Side-chain swaps in a minibinder designed against GreA

The target is transcription elongation factor GreA from candidate-phyla bacteria, possibly one domain of it: MEKYYLTKKGLGRIEKEHKQLISFREAKTRGETPAIWHSEDVNPEYLAFQEDMSLLEARVSEYEKILRSVELIRKPPKTRRDEVNIGATVIFSVDEQEDTFTIVGSLETNPTEGRISNESLVGSAFMGAKVGDAVEVSSPVKVVYTIMEIRYEL

The starting design is a helical minibinder of 70 residues: PSEEERKKFRRKLIRLAFYMNEEEAEALLKIIEEGEITEESQEVLEEFLEQFEDSPEYEFIKEFIEEVIR

Modelled complex:
């Protein structure tokens, strides 16, 4: 998928992290040569620096790719809040126990804090479901989730 | 294994599934059903685990995958 879904807070975090990476790259480029240099091909410190710069450039490129393709998660119109979409907090029953999670984009996934990706197996299976629906997932174990409540609180 | 142990194992699988895509979940299912790991399914699960190296969930995910593989 070419889009990256982010909450407003998540976009702000990504933008801040991108700025920090740019600043760090500029500092390394501008004033950074280890106190020497001369034979950079055999200097372990210089070789480590080159590898660090390569990793830094890759990180910067990754963030810029994300930022070009962001779609903000928004609360749907009231007429569409009866179904699961990205940004929904879903209360459901599984194996006679009640549980909850909020569906977010892959960059904000944190299942321990109740946030799962709309692209995960479970998250994608919930998309479009309504209260009362049974959602079945067959792997890694066969599970039926019954949707009890859908909220939009982001 | 007791009924309680089976329920606990199933609960852990349900929890783990929240982190997985379809390919990863299918790899785990095959291991559970066949009791044997292939080179392909091991690679899929190793790549899955790598996603969490810096995550607080890493220990849970690692220990549970090791439990299932064995």
């Amino acid at each position: 998928m070419e889009k990256y879904y982010l909450t407003k807070k998540g976009l702000g975090r990504i933008e801040k992290e991108h700025k920090q990476l740019i600043s760090f790259r500029e500092a390394k480029t501008r004033g950074e040569t280890p106190a020497i240099w001369h034979s950079e091909d055999v200097n372990p410190e210089y070789l480590a620096f080159q590898e660090d710069m390569s990793l830094l450039e890759a990180r910067v490129s990754e963030y810029e790719k994300i930022l070009r393709s962001v779609e903000l998660i928004r609360k749907p119109p009231k007429t569409r809040r009866d179904e699961v979409n990205i940004g929904a907090t879903v209360i459901f029953s599984v194996d006679e126990q009640e549980d909850t999670f909020t569906i977010v984009g892959s960059l904000e996934t944190n299942p321990t804090e109740g946030r799962i990706s709309n692209e995960s197996l479970v998250g994608s299976a919930f998309m479009g479901a309504k209260v009362g629906d049974a959602v079945e997932v067959s792997s890694p174990v066969k599970v039926v989730y019954t949707i009890m409540e859908i909220r939009y609180e982001l | 294994p007791s009924e309680e142990e089976r329920k606990k194992f199933r609960r852990k699988l349900i929890r783990l599934a929240f982190y997985m895509n379809e390919e990863e979940a299918e790899a785990l299912l095959k291991i559970i059903e066949e009791g044997e790991i292939t080179e392909e399914s091991q690679e899929v699960l190793e790549e899955f685990l790598e996603q969490f190296e810096d995550s607080p969930e890493y220990e849970f995910i690692k220990e549970f995958i090791e439990e299932v593989i064995r």

The binder's first helix lies across a largely nonpolar site, formed by the target's F101, P111, I116, V122, V143 and Y145 and bordered by its L121 and S139–K142 loop. Below, residues numbered up to 70 are the binder's and higher ones the target's. All structures and effects on binding are computed, not measured. Each trial is compared with its parent, the best design so far.

1. The swap E26L replaces a glutamate in the second helix that hydrogen-bonds to the target's S139. The binder bearing it is predicted to stick about as well as the parent, which is retained. Leucine cannot make that bond and only grazes S139, so the bond probably contributes little.

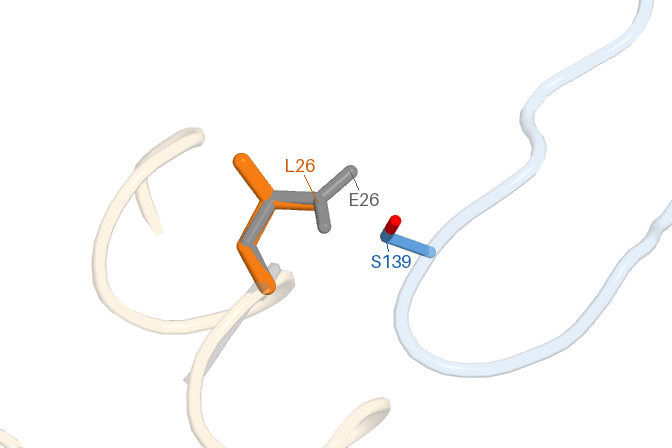
E26L beside the target's S139, with the old side chain gray, the new one orange and target residues blue. These views use one predicted model apiece and draw its polar contacts as dashes; the description keeps to bonds found in a majority of the models.

2. R11M removes a first-helix arginine that just brushes the target's Q97. Assuming the binder acquires it, the modelled complex is about as stable as before, and the parent stays. Methionine finds no lasting contact, which suggests that this position is peripheral.

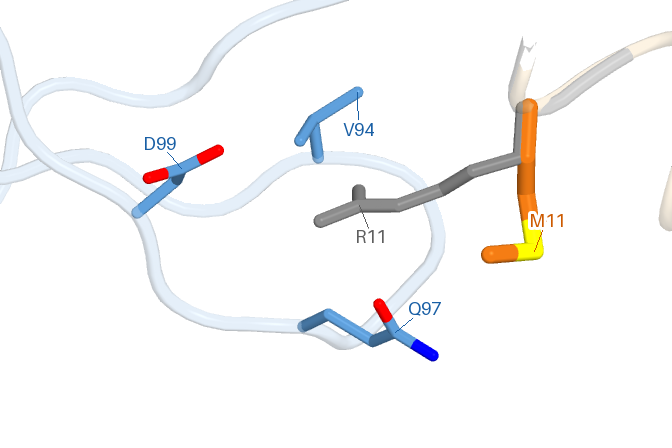
R11M with the target's V94, Q97 and D99.

3. M20V and E57H alter two loops. M20 forms a backbone hydrogen bond with the target's L121, while E57 lightly touches N110 and T112. With these swaps, the predicted association deteriorates sharply, and both are dropped. No reliable bound arrangement emerges. Valine, branched at its β-carbon, might disturb the backbone pairing, but the histidine could also be responsible.

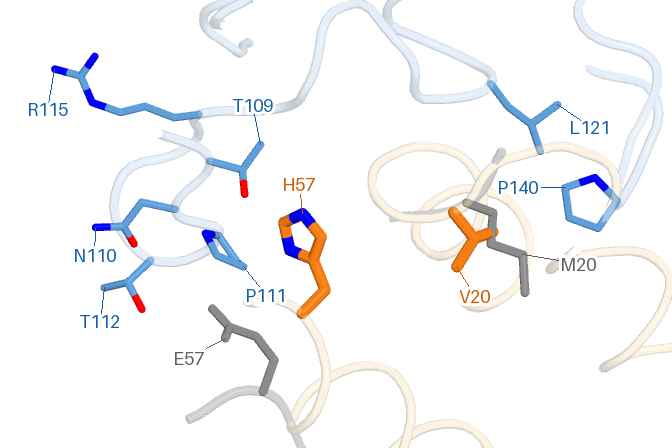
M20V and E57H with the target's T109–T112, R115, L121 and P140.

4. F18W enlarges the first-helix aromatic that sits among the target's F101, P111, I116, V122 and Y145. The binder bearing it is predicted to stick better and becomes the parent. Tryptophan keeps F101, I116 and V122, reaches F92 and D99, and hydrogen-bonds to Y145, while its backbone bonds to S120. Nearby, Y19 trades its bond to T112 for contact with T109 and I116. The larger ring probably fills the pocket more completely, and offers an NH donor that phenylalanine lacks.

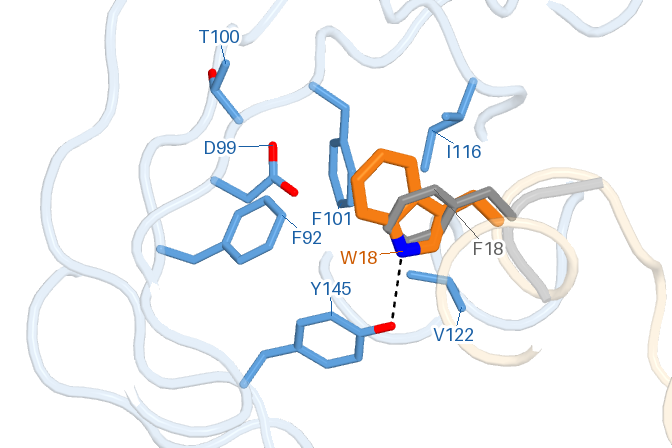
F18W among the target's F92, D99–F101, I116, V122 and Y145.

5. W18V puts a small aliphatic residue in place of that tryptophan, which spans the pocket from the target's F92 to V122. With valine acquired, the complex is expected to be less stable, so W18 stays. Only F101 and I116 remain in contact and the hydrogen bonds disappear. Nonpolar character apparently cannot make up for lost reach.

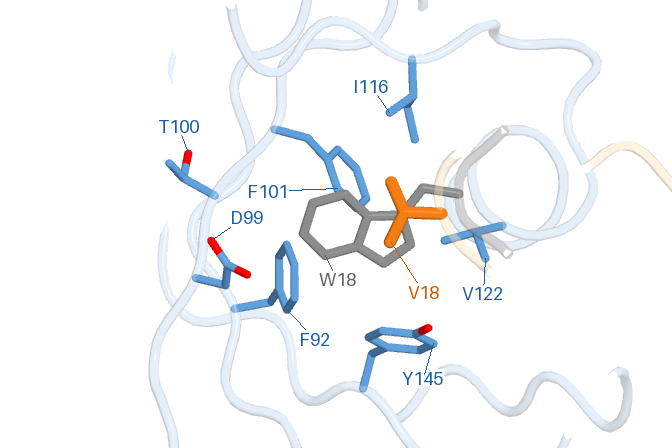
W18V among the target's F92, D99–F101, I116, V122 and Y145.

6. F52Y, Y58L and R70N change the third helix, the following loop and the C-terminus, where none of the old residues has a steady target contact. With these swaps, the predicted association improves, and all three are carried forward. Y52 rests against the target's T109 and P111, L58 grazes P111, and N70 stays out of contact. The binder's S55 also meets P111, and I14 reaches Y145. Broader coverage around the proline is a plausible cause, although no swap can be credited alone.

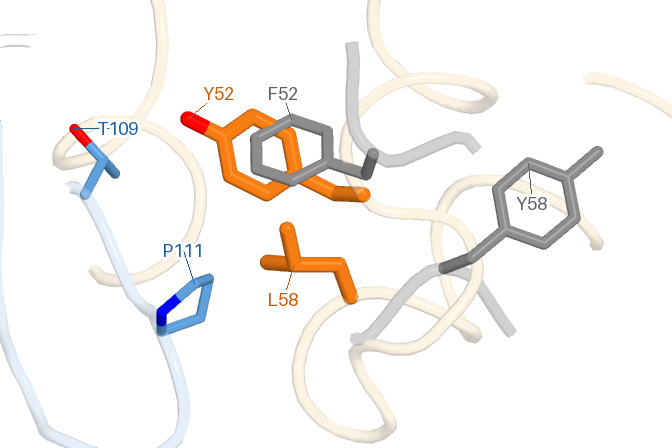
F52Y and Y58L with the target's T109 and P111.

7. L29V shortens a second-helix leucine that leans on the target's P140. The binder bearing it is predicted to stick about as well as the parent, which is kept. Valine still reaches P140, while contacts elsewhere are both gained and lost. A smaller nonpolar side chain seems sufficient here.

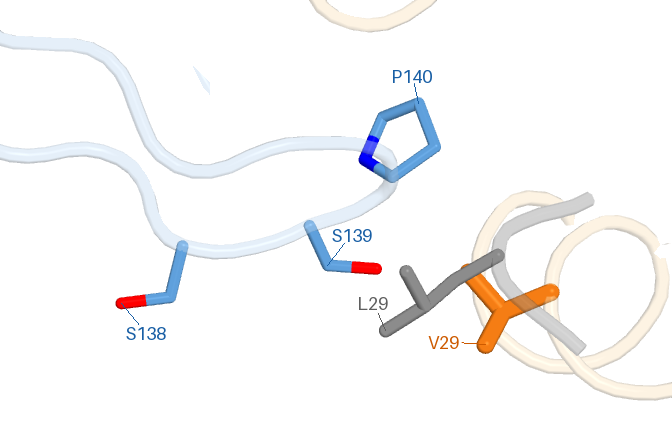
L29V beside the target's S138, S139 and P140.

8. M20T changes the loop residue whose backbone pairs with the target's L121, and A25L enlarges a second-helix alanine touching S139. Assuming the binder acquires both, the modelled complex is less stable, and neither is kept. T20 preserves the backbone bond and L25 adds L121 and P140, although I14 loses Y145, A17 loses P140 and Y19 loses T109. The contacts give no clear explanation. Threonine shares valine's β-branching, which may suit position 20 poorly.

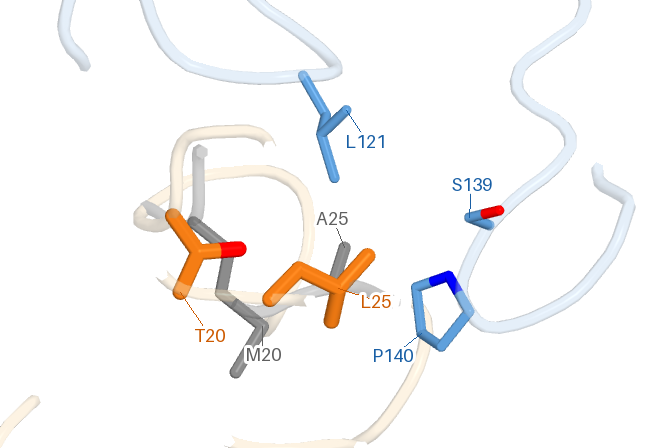
A25L and M20T with the target's L121, S139 and P140.

9. A25Y places an aromatic ring at the alanine beside the target's S139, and E67S changes a fourth-helix glutamate with no regular target contact. With this pair, the predicted association improves, giving a new parent. Y25 lies against L121, S139 and P140, while S67 remains off the interface. The binder's L13 and L16 now reach P140, though I14 loses V94 and Y145. The ring may cover this nonpolar edge well, but leucine reached the same residues in trial 8, and neither was tested alone.

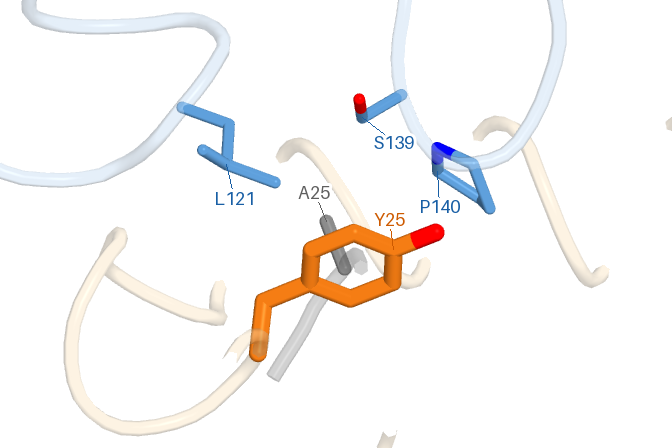
A25Y with the target's L121, S139 and P140.

10. R11F, E22R and Q51R come together. R11 and E22 skim the target's Q97 and L121 respectively, whereas Q51 hydrogen-bonds to T109 and the backbone of S106. The binder bearing these swaps is predicted to stick about as well as the parent, which stands. R22 settles against L121, but F11 and R51 hold no steady contact. The bonds of Q51 seem dispensable, unless another change offsets their loss.

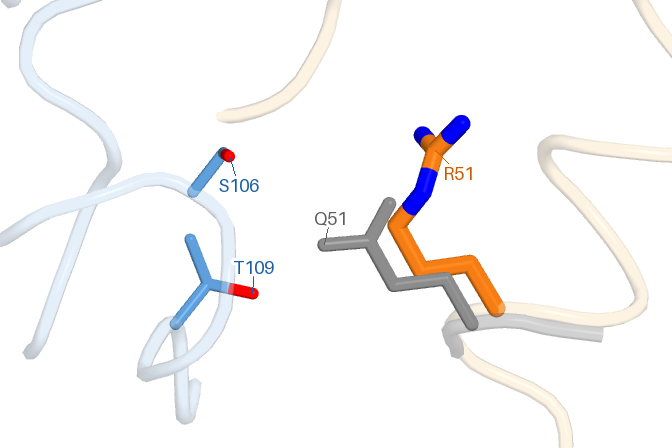
Q51R with the target's S106 and T109.

11. A17I, W18F and Y19L alter consecutive first-helix residues. A17 makes backbone bonds with the target's L121 and V122, W18 occupies the pocket, and Y19 touches P111 and I116. Once the binder acquires all three, the complex is expected to be far less stable, and the set is rejected. The model gives no dependable placement. Reverting W18 presumably undoes the gain of trial 4, and isoleucine may crowd the close backbone approach at position 17.

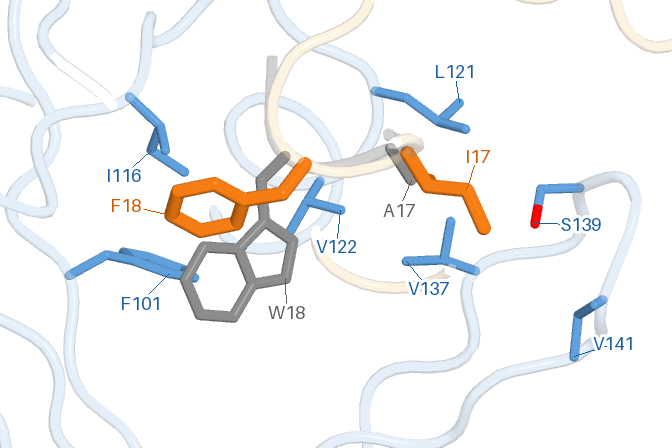
W18F and A17I with the target's F101, I116, L121, V122, V137, S139 and V141.

12. Y19M, M20I and E57T replace the tyrosine against the target's P111 and I116, the methionine paired with L121, and a glutamate that now touches P111 and hydrogen-bonds to T112. With these swaps, the predicted association deteriorates severely, and the parent remains. The binder's position is too uncertain to assign contacts. Position 20 is again β-branched, but losing the ring or the glutamate could matter as much.

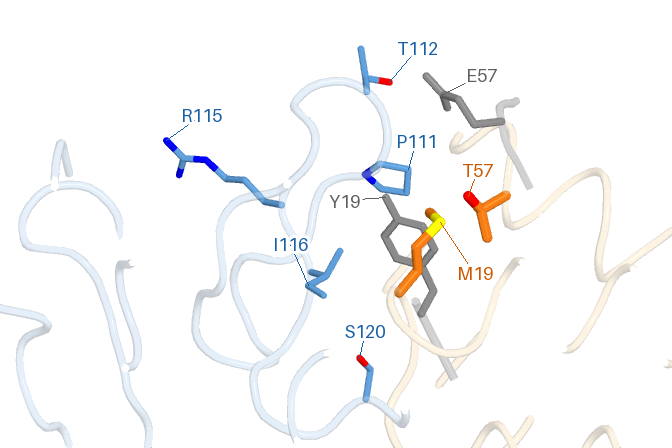
Y19M and E57T, laid onto the parent's pose, with the target's P111, T112, R115, I116 and S120.

13. L16Y, Q51R and Y52F affect a first-helix leucine on the target's P140, the glutamine bonded to S106 and T109, and the tyrosine that touches P111 and now bonds to T109. The binder bearing them is predicted to stick far worse, and they are discarded. No trustworthy complex results. Since Q51R was tolerated in trial 10, suspicion falls on the bulk at position 16 or the missing hydroxyl at 52, possibly compounded by losing both bonds to T109.

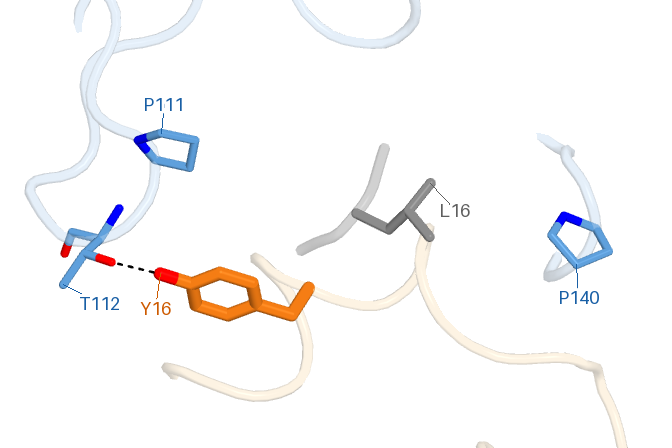
L16Y with the target's P111, T112 and P140.

14. N21T changes a loop asparagine at the fringe of the target's E119–L121, and E22K reverses the charge of a residue grazing L121. Assuming the binder acquires both, the modelled complex is much less stable, so the parent is kept. T21 remains marginal and K22 contacts L121, but A17 loses its backbone bond to L121, L13 loses V141 and L16 loses P140. Because arginine was tolerated at 22, the asparagine may be what matters, perhaps by shaping the turn between helices.

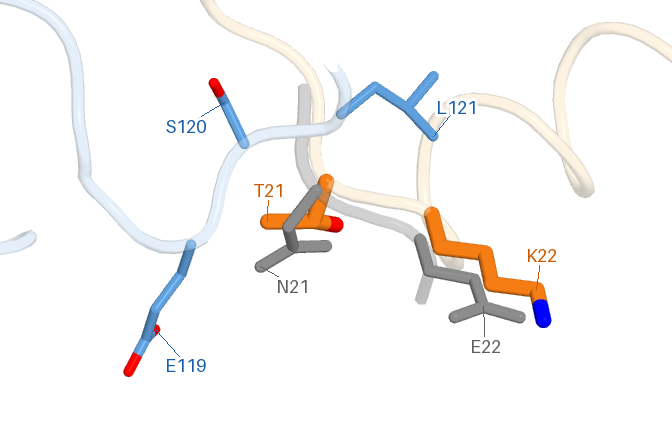
N21T and E22K with the target's E119, S120 and L121.

15. L16N and L58F replace leucines resting on the target's P140 and P111 respectively. With these swaps, the predicted association deteriorates greatly, and neither is adopted. The binder cannot be placed with confidence. Polar asparagine may be a poor partner for the proline ring, or phenylalanine may crowd P111.

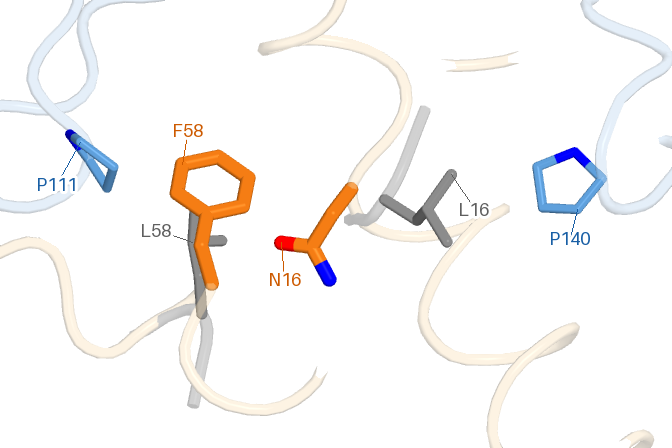
L16N and L58F, laid onto the parent's pose, with the target's P111 and P140.

16. W18L changes the pocket tryptophan, and Y19F removes the hydroxyl from the ring against the target's P111 and I116. The binder bearing both is predicted to stick far worse than the parent, which is retained. F19 keeps those contacts, whereas L18 loses F92, D99 and the bond to Y145. The salt bridge from the binder's R15 to D99 also goes. In line with trial 5, an underfilled pocket is the likelier cause.

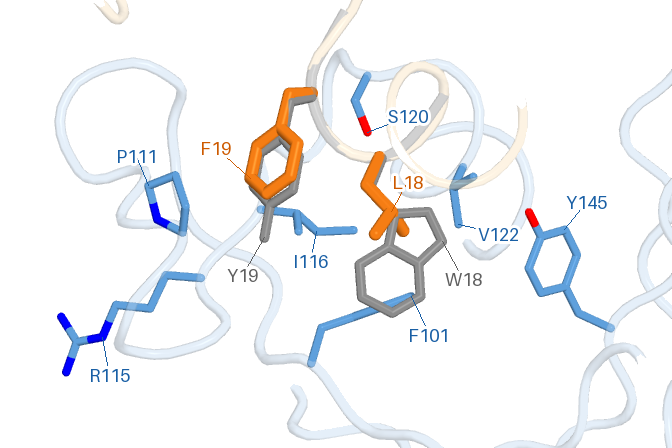
W18L and Y19F with the target's F101, P111, R115, I116, S120, V122 and Y145.

17. N21Y enlarges the asparagine near the target's E119–L121, and E57R reverses the charge of the glutamate that touches P111 and bonds to T112. With both acquired, the complex is expected to be far less stable, and they are set aside. Y21 meets E119, while R57 touches T112 without the hydrogen bond. L13 and L16 also lose their hold on the P140 loop. An altered turn or the lost bond could be responsible.

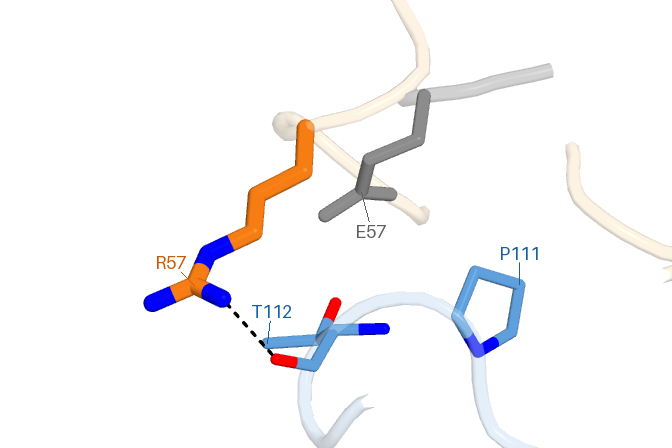
E57R with the target's P111 and T112.

The best design overall comes from trial 9, carries F18W, A25Y, F52Y, Y58L, E67S and R70N, and is predicted to bind far better than the start: PSEEERKKFRRKLIRLAWYMNEEEYEALLKIIEEGEITEESQEVLEEFLEQYEDSPELEFIKEFIESVIN

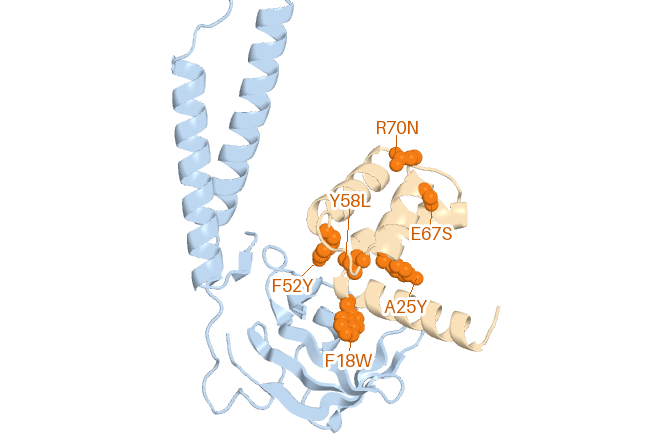
The final complex, with the target pale blue, the binder pale orange and side chains that differ from the start as orange spheres.

For this target, the predictions most clearly favor tryptophan at binder position 18, filling the pocket of F92, F101, I116 and V122 and bonding to Y145. Phenylalanine, valine and leucine all accompany poorer results there. Beside it, the favored design keeps a small A17 and an unbranched M20, whose backbones pair with the target's L121–V122 segment.

Evidence for the flanks comes mostly from combined swaps. The predictions favor covering the target's P140 with nonpolar L13 and L16 and aromatic Y25, and surrounding P111 with Y19, Y52 and L58. Y52 and E57 add hydrogen bonds to T109 and T112, while R10 and R15 form salt bridges with D95 and D99. Binder positions 11, 26 and 29 tolerate the swaps tried. The changes to avoid are shrinking W18 and, less certainly, β-branching at 20, polar or aromatic residues at 16, and replacing Y19, N21 or E57.